A tryptophan, flanked by an arginine and an alanine on a β-strand, lies at the centre of the site considered here on the AraC family ligand binding domain-containing protein from Chloroflexota.

Target sequence: MELKITPWTKEETATADELLEQMDDYDSKVYRWASPPDYVFAGHTHGYHKLLYVVEGSIKFDFPTRHKSVTLNPGDRLELPAGIRHSAIAGASGVECLEAHIY

The binder is a 125-residue nanobody, with this starting sequence: EVQLVESGGGVVQPGGSLRLSCAASGFTFSDYAMYWYRQAAGIERELIASINNKDWAYYVDSVKGRFTISRDNSENTMYLQMNSLRAEDTGLYYCAKGARPHGAIGFNAEFMDYWGQGTLVTVSS

Predicted structure:
């Protein structure tokens, strides 16, 4: 898995059901969660690969070792390899996400 | 040992009110998101409300405007004020503790590591 962002390209707003269907291929437990506006997720790493979709709101990810920053909006997909240091901040309207861990 | 003890359930008429409490012990209460679930007869437990460690609250649509979740970190207690009760609110109400100390709230039972025994609410007419 490489660090990859796949933006939503359809005209219609993505639904949670459509995003869940895209996650079925991984046979992994899907975690659904939400965060208040402007909540800061402190920098860290994981020992697993992360797949993340934004359902509602927005979240900005920073990858300092890759000199890269991205804001994810509804429908956008993030593939985050194990060991990549990252931090994040929820947007002004908060964020709701679907997340899976791949080992 | 983590313990969660619900209280305040009872029998009320439609339109009535109840206030539930969840007394917590065995962990640093102020660090964790806390949850209220409801189980009606013959169905799975459903999330109804949650509150993170900074008093940010979430409600499912069916209880918005009628129920208010709150916490008192000095008393290690979470509350659910239930107003305008309806027959469909009848069920066993459970308190649950989030598994990790952070400010996000989860929507799946996998986010919770401990559950109370439940307190029964009956709305009858």
């Amino acid at each position: 898995m490489e660090l990859k962002i796949t933006p939503w390209t359809k005209e219609e707003t993505a639904t949670a059901d459509e995003l869940l269907e895209q996650m079925d291929d991984y046979d992994s437990k899907v975690y659904r969660w939400a965060s208040p506006p402007d909540y800061v997720f402190a920098g860290h790493t994981h020992g697993y690969h992360k797949l993340l979709y934004v359902v509602e709101g927005s979240i900005k990810f920073d990858f300092p070792t890759r000199h890269k920053s991205v804001t994810l909006n509804p429908g956008d997909r993030l593939e985050l390899p194990a060991g990549i240091r990252h931090s994040a901040i929820a947007g002004a309207s908060g964020v709701e996400c679907l997340e899976a861990h791949i080992y | 040992e983590v313990q969660l003890v619900e209280s305040g359930g009872g029998v009320v008429q439609p339109g009535g009110s109840l206030r539930l409490s969840c007394a917590a012990s065995g962990f640093t209460f102020s660090d964790y998101a806390m949850y209220w679930y409801r189980q009606a007869a013959g169905i799975e437990r459903e999330l109804i409300a949650s509150i993170n460690n900074k008093d940010w609250a979430y409600y499912v649509d069916s209880v918005k405007g009628r129920f208010t979740i709150s916490r008192d970190n000095s008393e290690n207690t979470m509350y659910l004020q239930m107003n305008s009760l309806r027959a469909e609110d009848t069920g066993l109400y459970y308190c649950a503790k989030g598994a990790r100390p952070h400010g996000a709230i989860g929507f799946n039972a996998e986010f919770m590591d401990y559950w109370g025994q439940g307190t029964l609410v009956t709305v009858s007419s």

All structures and effects on binding come from computation, not experiment. Numbering is sequential along each chain, and edits are always to the incumbent, the best design so far.

In the starting model, CDR3 runs along the strand. Binder Ile105 and Phe107 form backbone-to-backbone hydrogen bonds with target Ala34 and Arg32, respectively, while binder Trp56 reaches in from CDR2.

## Mutant 1

Given glutamine in place of both Trp56 and Glu110, the binder is predicted to bind far worse. Trp56 rests on target Ala34, Ser35 and Pro36, and Glu110 on target Lys29 and Tyr31, but the mutant cannot be placed reliably. Losing either a broad ring or a negative charge beside the lysine could be responsible.

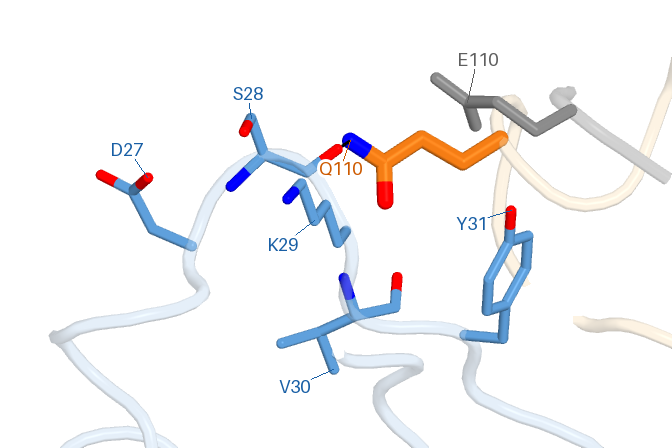
Glutamine in place of Glu110 near target Lys29 and Tyr31, with the old side chain gray, the new one orange and target residues blue. Only one of the repeated predictions is pictured each time, with dashes for its possible hydrogen bonds; the text counts only contacts that most of the models share.

## Mutant 2

With valine in place of Ala104 and leucine in place of Phe107, the binder ends up with better predicted binding. Ala104 only grazes the target, whereas valine nestles against target Trp33, Ser35, Tyr39 and Phe41, plausibly filling an aromatic hollow. Leucine keeps the backbone bond and the packing on target Arg32, Ala34 and Glu96, and adds Trp33. Binder Asn108 also settles against Arg32. Neither edit is isolated, and both carry forward.

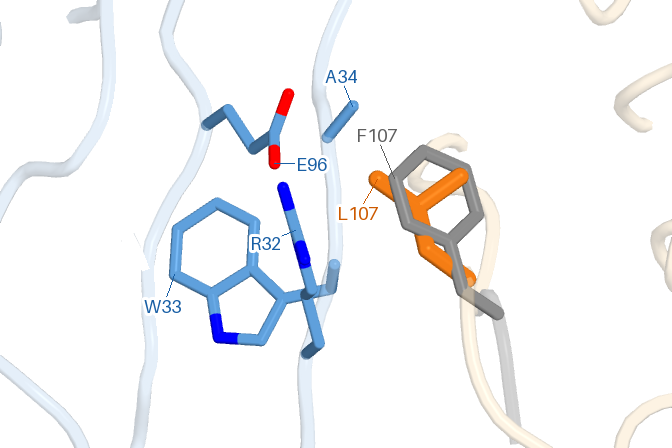
Leucine in place of Phe107, with target Arg32, Trp33, Ala34 and Glu96.

## Mutant 3

For threonine in place of Val104 and phenylalanine in place of Asn108, the computed effect on binding is strongly unfavorable. No dependable pose emerges. Threonine would bring a hydroxyl among the aromatic rings, and phenylalanine cannot reproduce the asparagine side chain's hydrogen bonds to the backbone of target Val30 and Arg32.

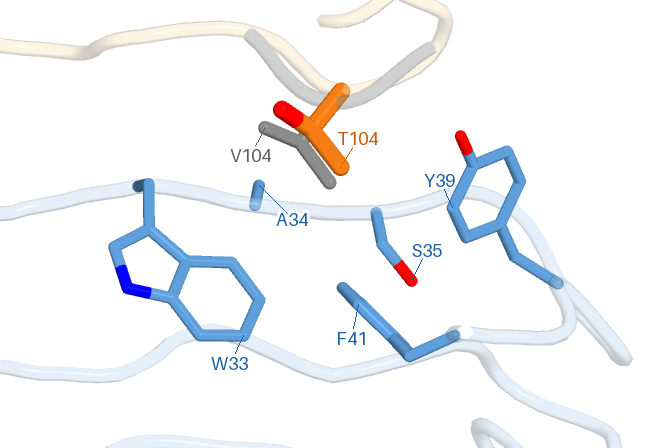
Threonine in place of Val104, with target Trp33, Tyr39 and Phe41.

## Mutant 4

Between the incumbent and a mutant with tyrosine in place of both His102 and Leu107, the better predicted binder is the incumbent, by far. Position 102 still only brushes target Tyr39. Tyr107 keeps the backbone bond but loses target Trp33, while binder Asn108 and Glu110 lose packing against target Arg32 and Tyr31, respectively. The loop may be shifting to accommodate the added bulk.

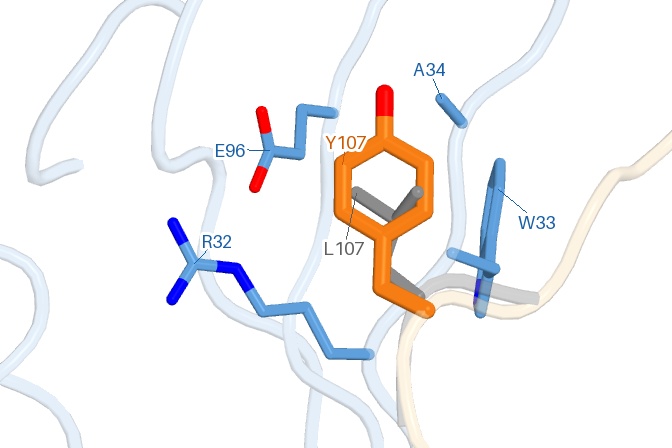
Tyrosine in place of Leu107, with target Arg32, Trp33, Ala34 and Glu96.

## Mutant 5

Next come methionine in place of Ile105 and glutamate in place of Leu107. The prediction is sharply reduced binding. Both original residues pair with the target strand's backbone, and the mutant finds no convincing placement. Repulsion between the new glutamate and target Glu96 is one possible cause.

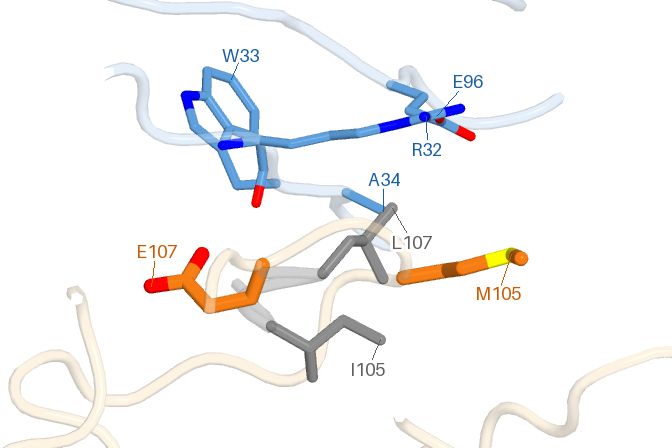
Methionine in place of Ile105 and glutamate in place of Leu107, overlaid on the incumbent's pose near target Ala34 and Glu96.

## Mutant 6

Phenylalanine in place of His102 with isoleucine in place of Glu110 is expected to be very detrimental to binding relative to the incumbent. The bound arrangement becomes uncertain. His102 hardly meets the target, but Glu110 lies against target Lys29 and Tyr31, where isoleucine would forfeit a potentially useful charge.

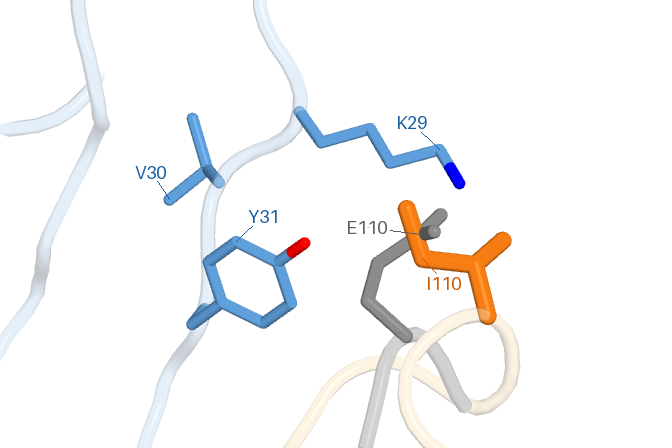
Isoleucine in place of Glu110, overlaid on the incumbent's pose near target Lys29 and Tyr31.

## Mutant 7

If the binder receives isoleucine in place of Trp56 and histidine in place of Leu107, it is expected to bind far worse. No trustworthy complex results. Isoleucine probably covers target Ser35 and Pro36 less fully than tryptophan does, and histidine brings polarity where leucine meets target Trp33 and Ala34.

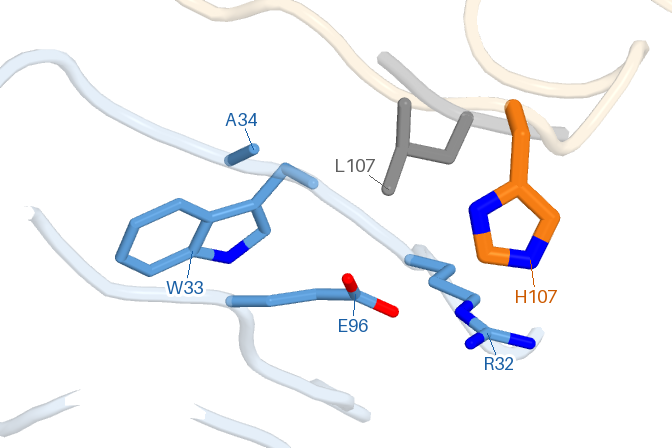
Histidine in place of Leu107, overlaid on the incumbent's pose near target Trp33 and Ala34.

## Mutant 8

As for serine in place of Leu107 and glutamine in place of Asn108, modelled binding ends up much weaker. The pose is unresolved. Serine offers little of leucine's packing surface, and glutamine's extra methylene may carry the amide out of register with the backbone of target Val30 and Arg32.

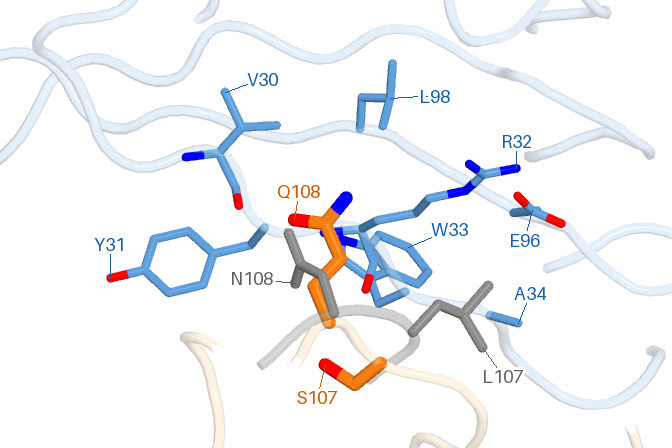
Serine in place of Leu107 and glutamine in place of Asn108, overlaid on the incumbent's pose along target Val30 to Ala34.

## Mutant 9

For threonine in place of Gly106 and phenylalanine in place of Leu107, the predicted effect is unfavorable. Where glycine makes scant contact, threonine hydrogen-bonds to the backbone of target Arg32, and phenylalanine retains leucine's partners. However, binder Asn108 and Phe111 lose packing against Arg32, as does binder Glu110 against target Tyr31. A side chain at 106 may displace the rest of the loop.

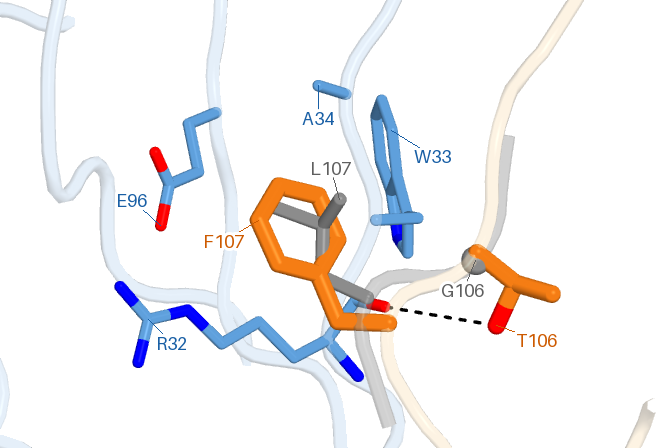
Threonine in place of Gly106 and phenylalanine in place of Leu107, with target Arg32 and Trp33.

## Mutant 10

Comparing the incumbent with a mutant bearing arginine in place of Leu107 and glutamate in place of Asn108, the better computed binder is the incumbent. Arg107 gains a salt bridge to target Glu96, but approaches the like-charged target Arg32 and abandons Trp33 and Ala34. Glu108 loses the bond to target Val30 while gaining contact with Tyr31. Binder Tyr58 also engages the target, but Gly103 loses its hydrogen bond and Phe111 much of its packing. The losses apparently outweigh the gains.

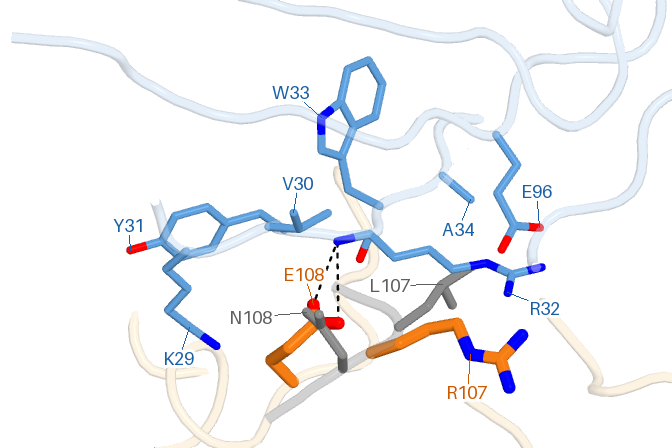
Arginine in place of Leu107 and glutamate in place of Asn108, with target Val30, Arg32 and Glu96.

## Mutant 11

Here the edits are isoleucine in place of Gly106 and tryptophan in place of Leu107. The prediction is reduced binding. Isoleucine remains marginal to the interface, and tryptophan keeps leucine's partners. Binder Asn108, Glu110 and Phe111 shed the same contacts as in mutant 9, again suggesting crowding.

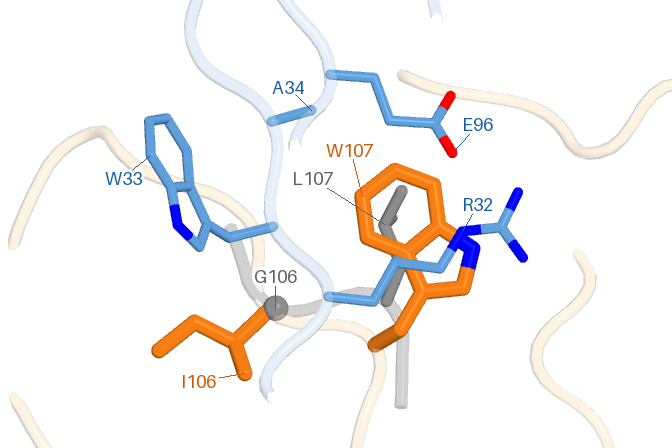
Isoleucine in place of Gly106 and tryptophan in place of Leu107, with target Arg32 and Trp33.

## Mutant 12

Proline in place of both Val104 and Leu107 is expected to harm binding severely. No credible bound pose remains. Proline restricts the backbone and lacks an amide hydrogen, so it could disrupt both the fit at 104 and the pairing of 107 with target Arg32.

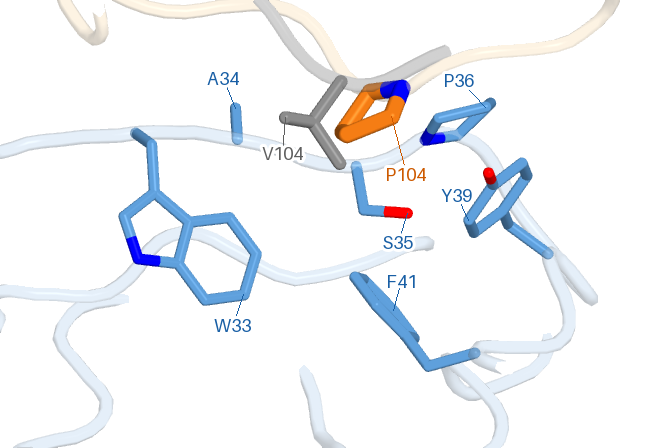
Proline in place of Val104, with target Trp33, Tyr39 and Phe41.

## Mutant 13

Given threonine in place of His102 and phenylalanine in place of Leu107, the binder is predicted to bind better. Threonine, like histidine, only skims target Tyr39. Phenylalanine preserves leucine's contacts, and binder Asn108 loses its packing against target Arg32, so the contacts do not explain the gain. Both edits carry forward.

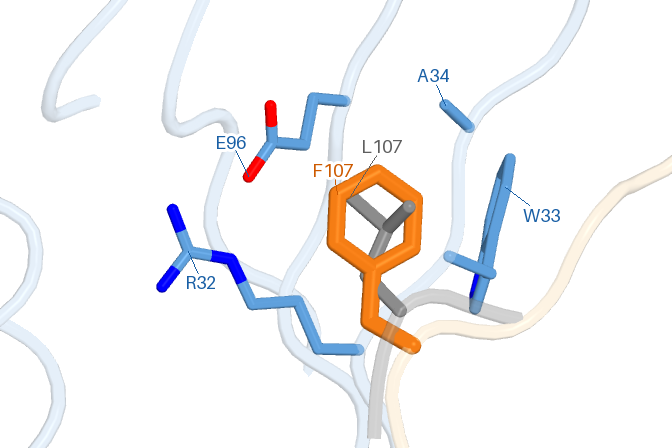
Phenylalanine in place of Leu107, with target Arg32, Trp33, Ala34 and Glu96.

## Mutant 14

With leucine in place of Ile105 and glutamate in place of Phe111, predicted binding ends up weaker. Leucine keeps the backbone bond to target Ala34 but not the packing. Phe111 spans target Tyr31, Arg32 and Trp33, whereas glutamate reaches only Tyr31. Binder Gly103 and Glu110 also lose contacts, and new ones from Trp56 and Tyr58 seem not to compensate.

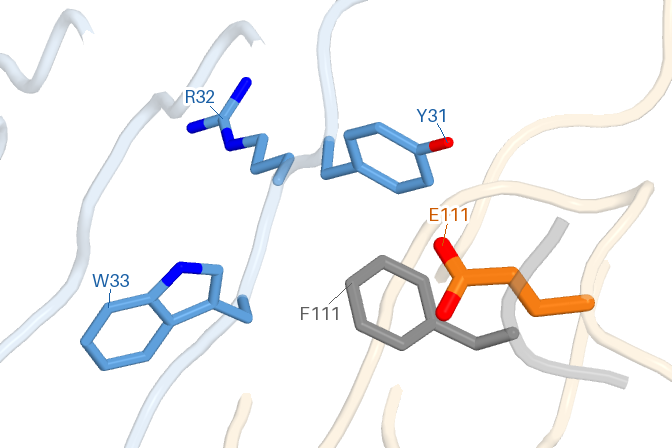
Glutamate in place of Phe111, with target Tyr31, Arg32 and Trp33.

## Mutant 15

For proline in place of Lys54 and glycine in place of Thr102, the computed effect is highly unfavorable. Position 54 has no persistent target contact before or after, and 102 loses only a glancing touch on target Tyr39. The contacts explain little, though both edits could alter loop conformation.

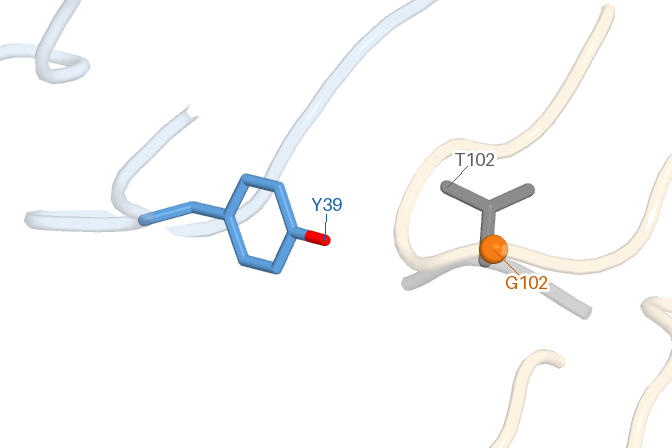
Glycine in place of Thr102, with target Tyr39.

## Mutant 16

Of the incumbent and a mutant with isoleucine in place of Val104 and glycine in place of Phe107, the incumbent is predicted to bind far better. The mutant has no well-defined pose. Glycine removes the ring lying across target Arg32, Trp33, Ala34 and Glu96, and isoleucine may overfill valine's niche.

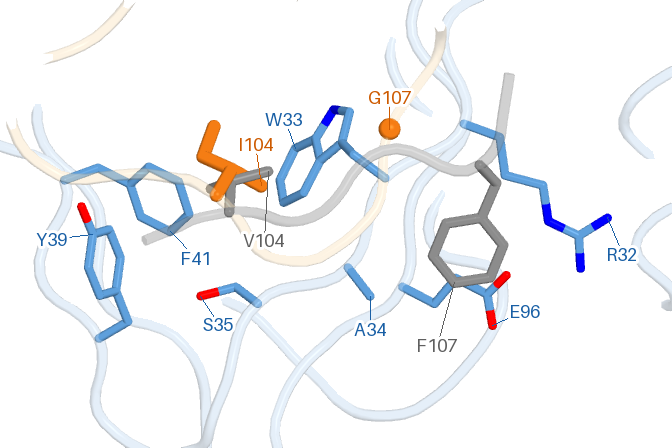
Isoleucine in place of Val104 and glycine in place of Phe107, with target Arg32, Trp33, Tyr39 and Phe41.

## Preferences of the site

The best design overall is mutant 13: EVQLVESGGGVVQPGGSLRLSCAASGFTFSDYAMYWYRQAAGIERELIASINNKDWAYYVDSVKGRFTISRDNSENTMYLQMNSLRAEDTGLYYCAKGARPTGVIGFNAEFMDYWGQGTLVTVSS

It is predicted to bind far better than the start, from which it differs only by threonine in place of His102 and valine in place of Ala104. Its interface is modelled with confidence.

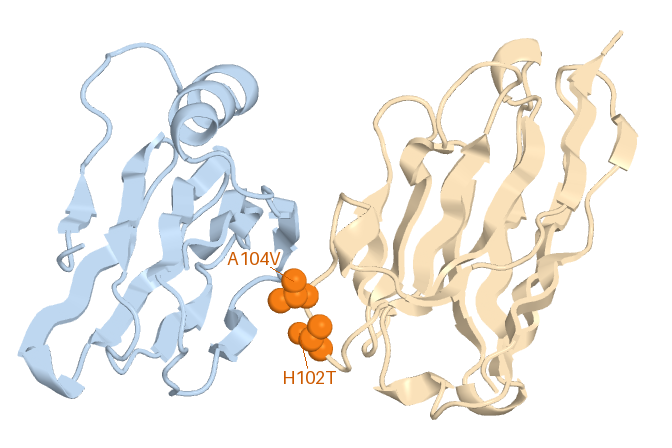
The final complex, with the target pale blue, the binder pale orange and side chains that differ from the start as orange spheres.

The predictions favor a CDR3 that hydrogen-bonds to the target's backbone, through its own backbone at 105 and 107 and an asparagine at 108, with binder Gly103 also bonding to target Tyr39. Around this scaffold they favor nonpolar packing: valine at 104 among target Trp33, Tyr39 and Phe41, isoleucine at 105, phenylalanine or leucine at 107, phenylalanine at 111, and tryptophan at 56 over target Ala34 to Pro36. Glutamate at 110 supplies a salt bridge to target Lys29.

Because the edits come in pairs, individual preferences remain inferences. With that caveat, the predictions argue against bulk at 106, large aromatics at 102, polar, charged or very small residues at 107, proline in the strand-pairing segment, and trading broad packing for a new hydrogen bond or salt bridge.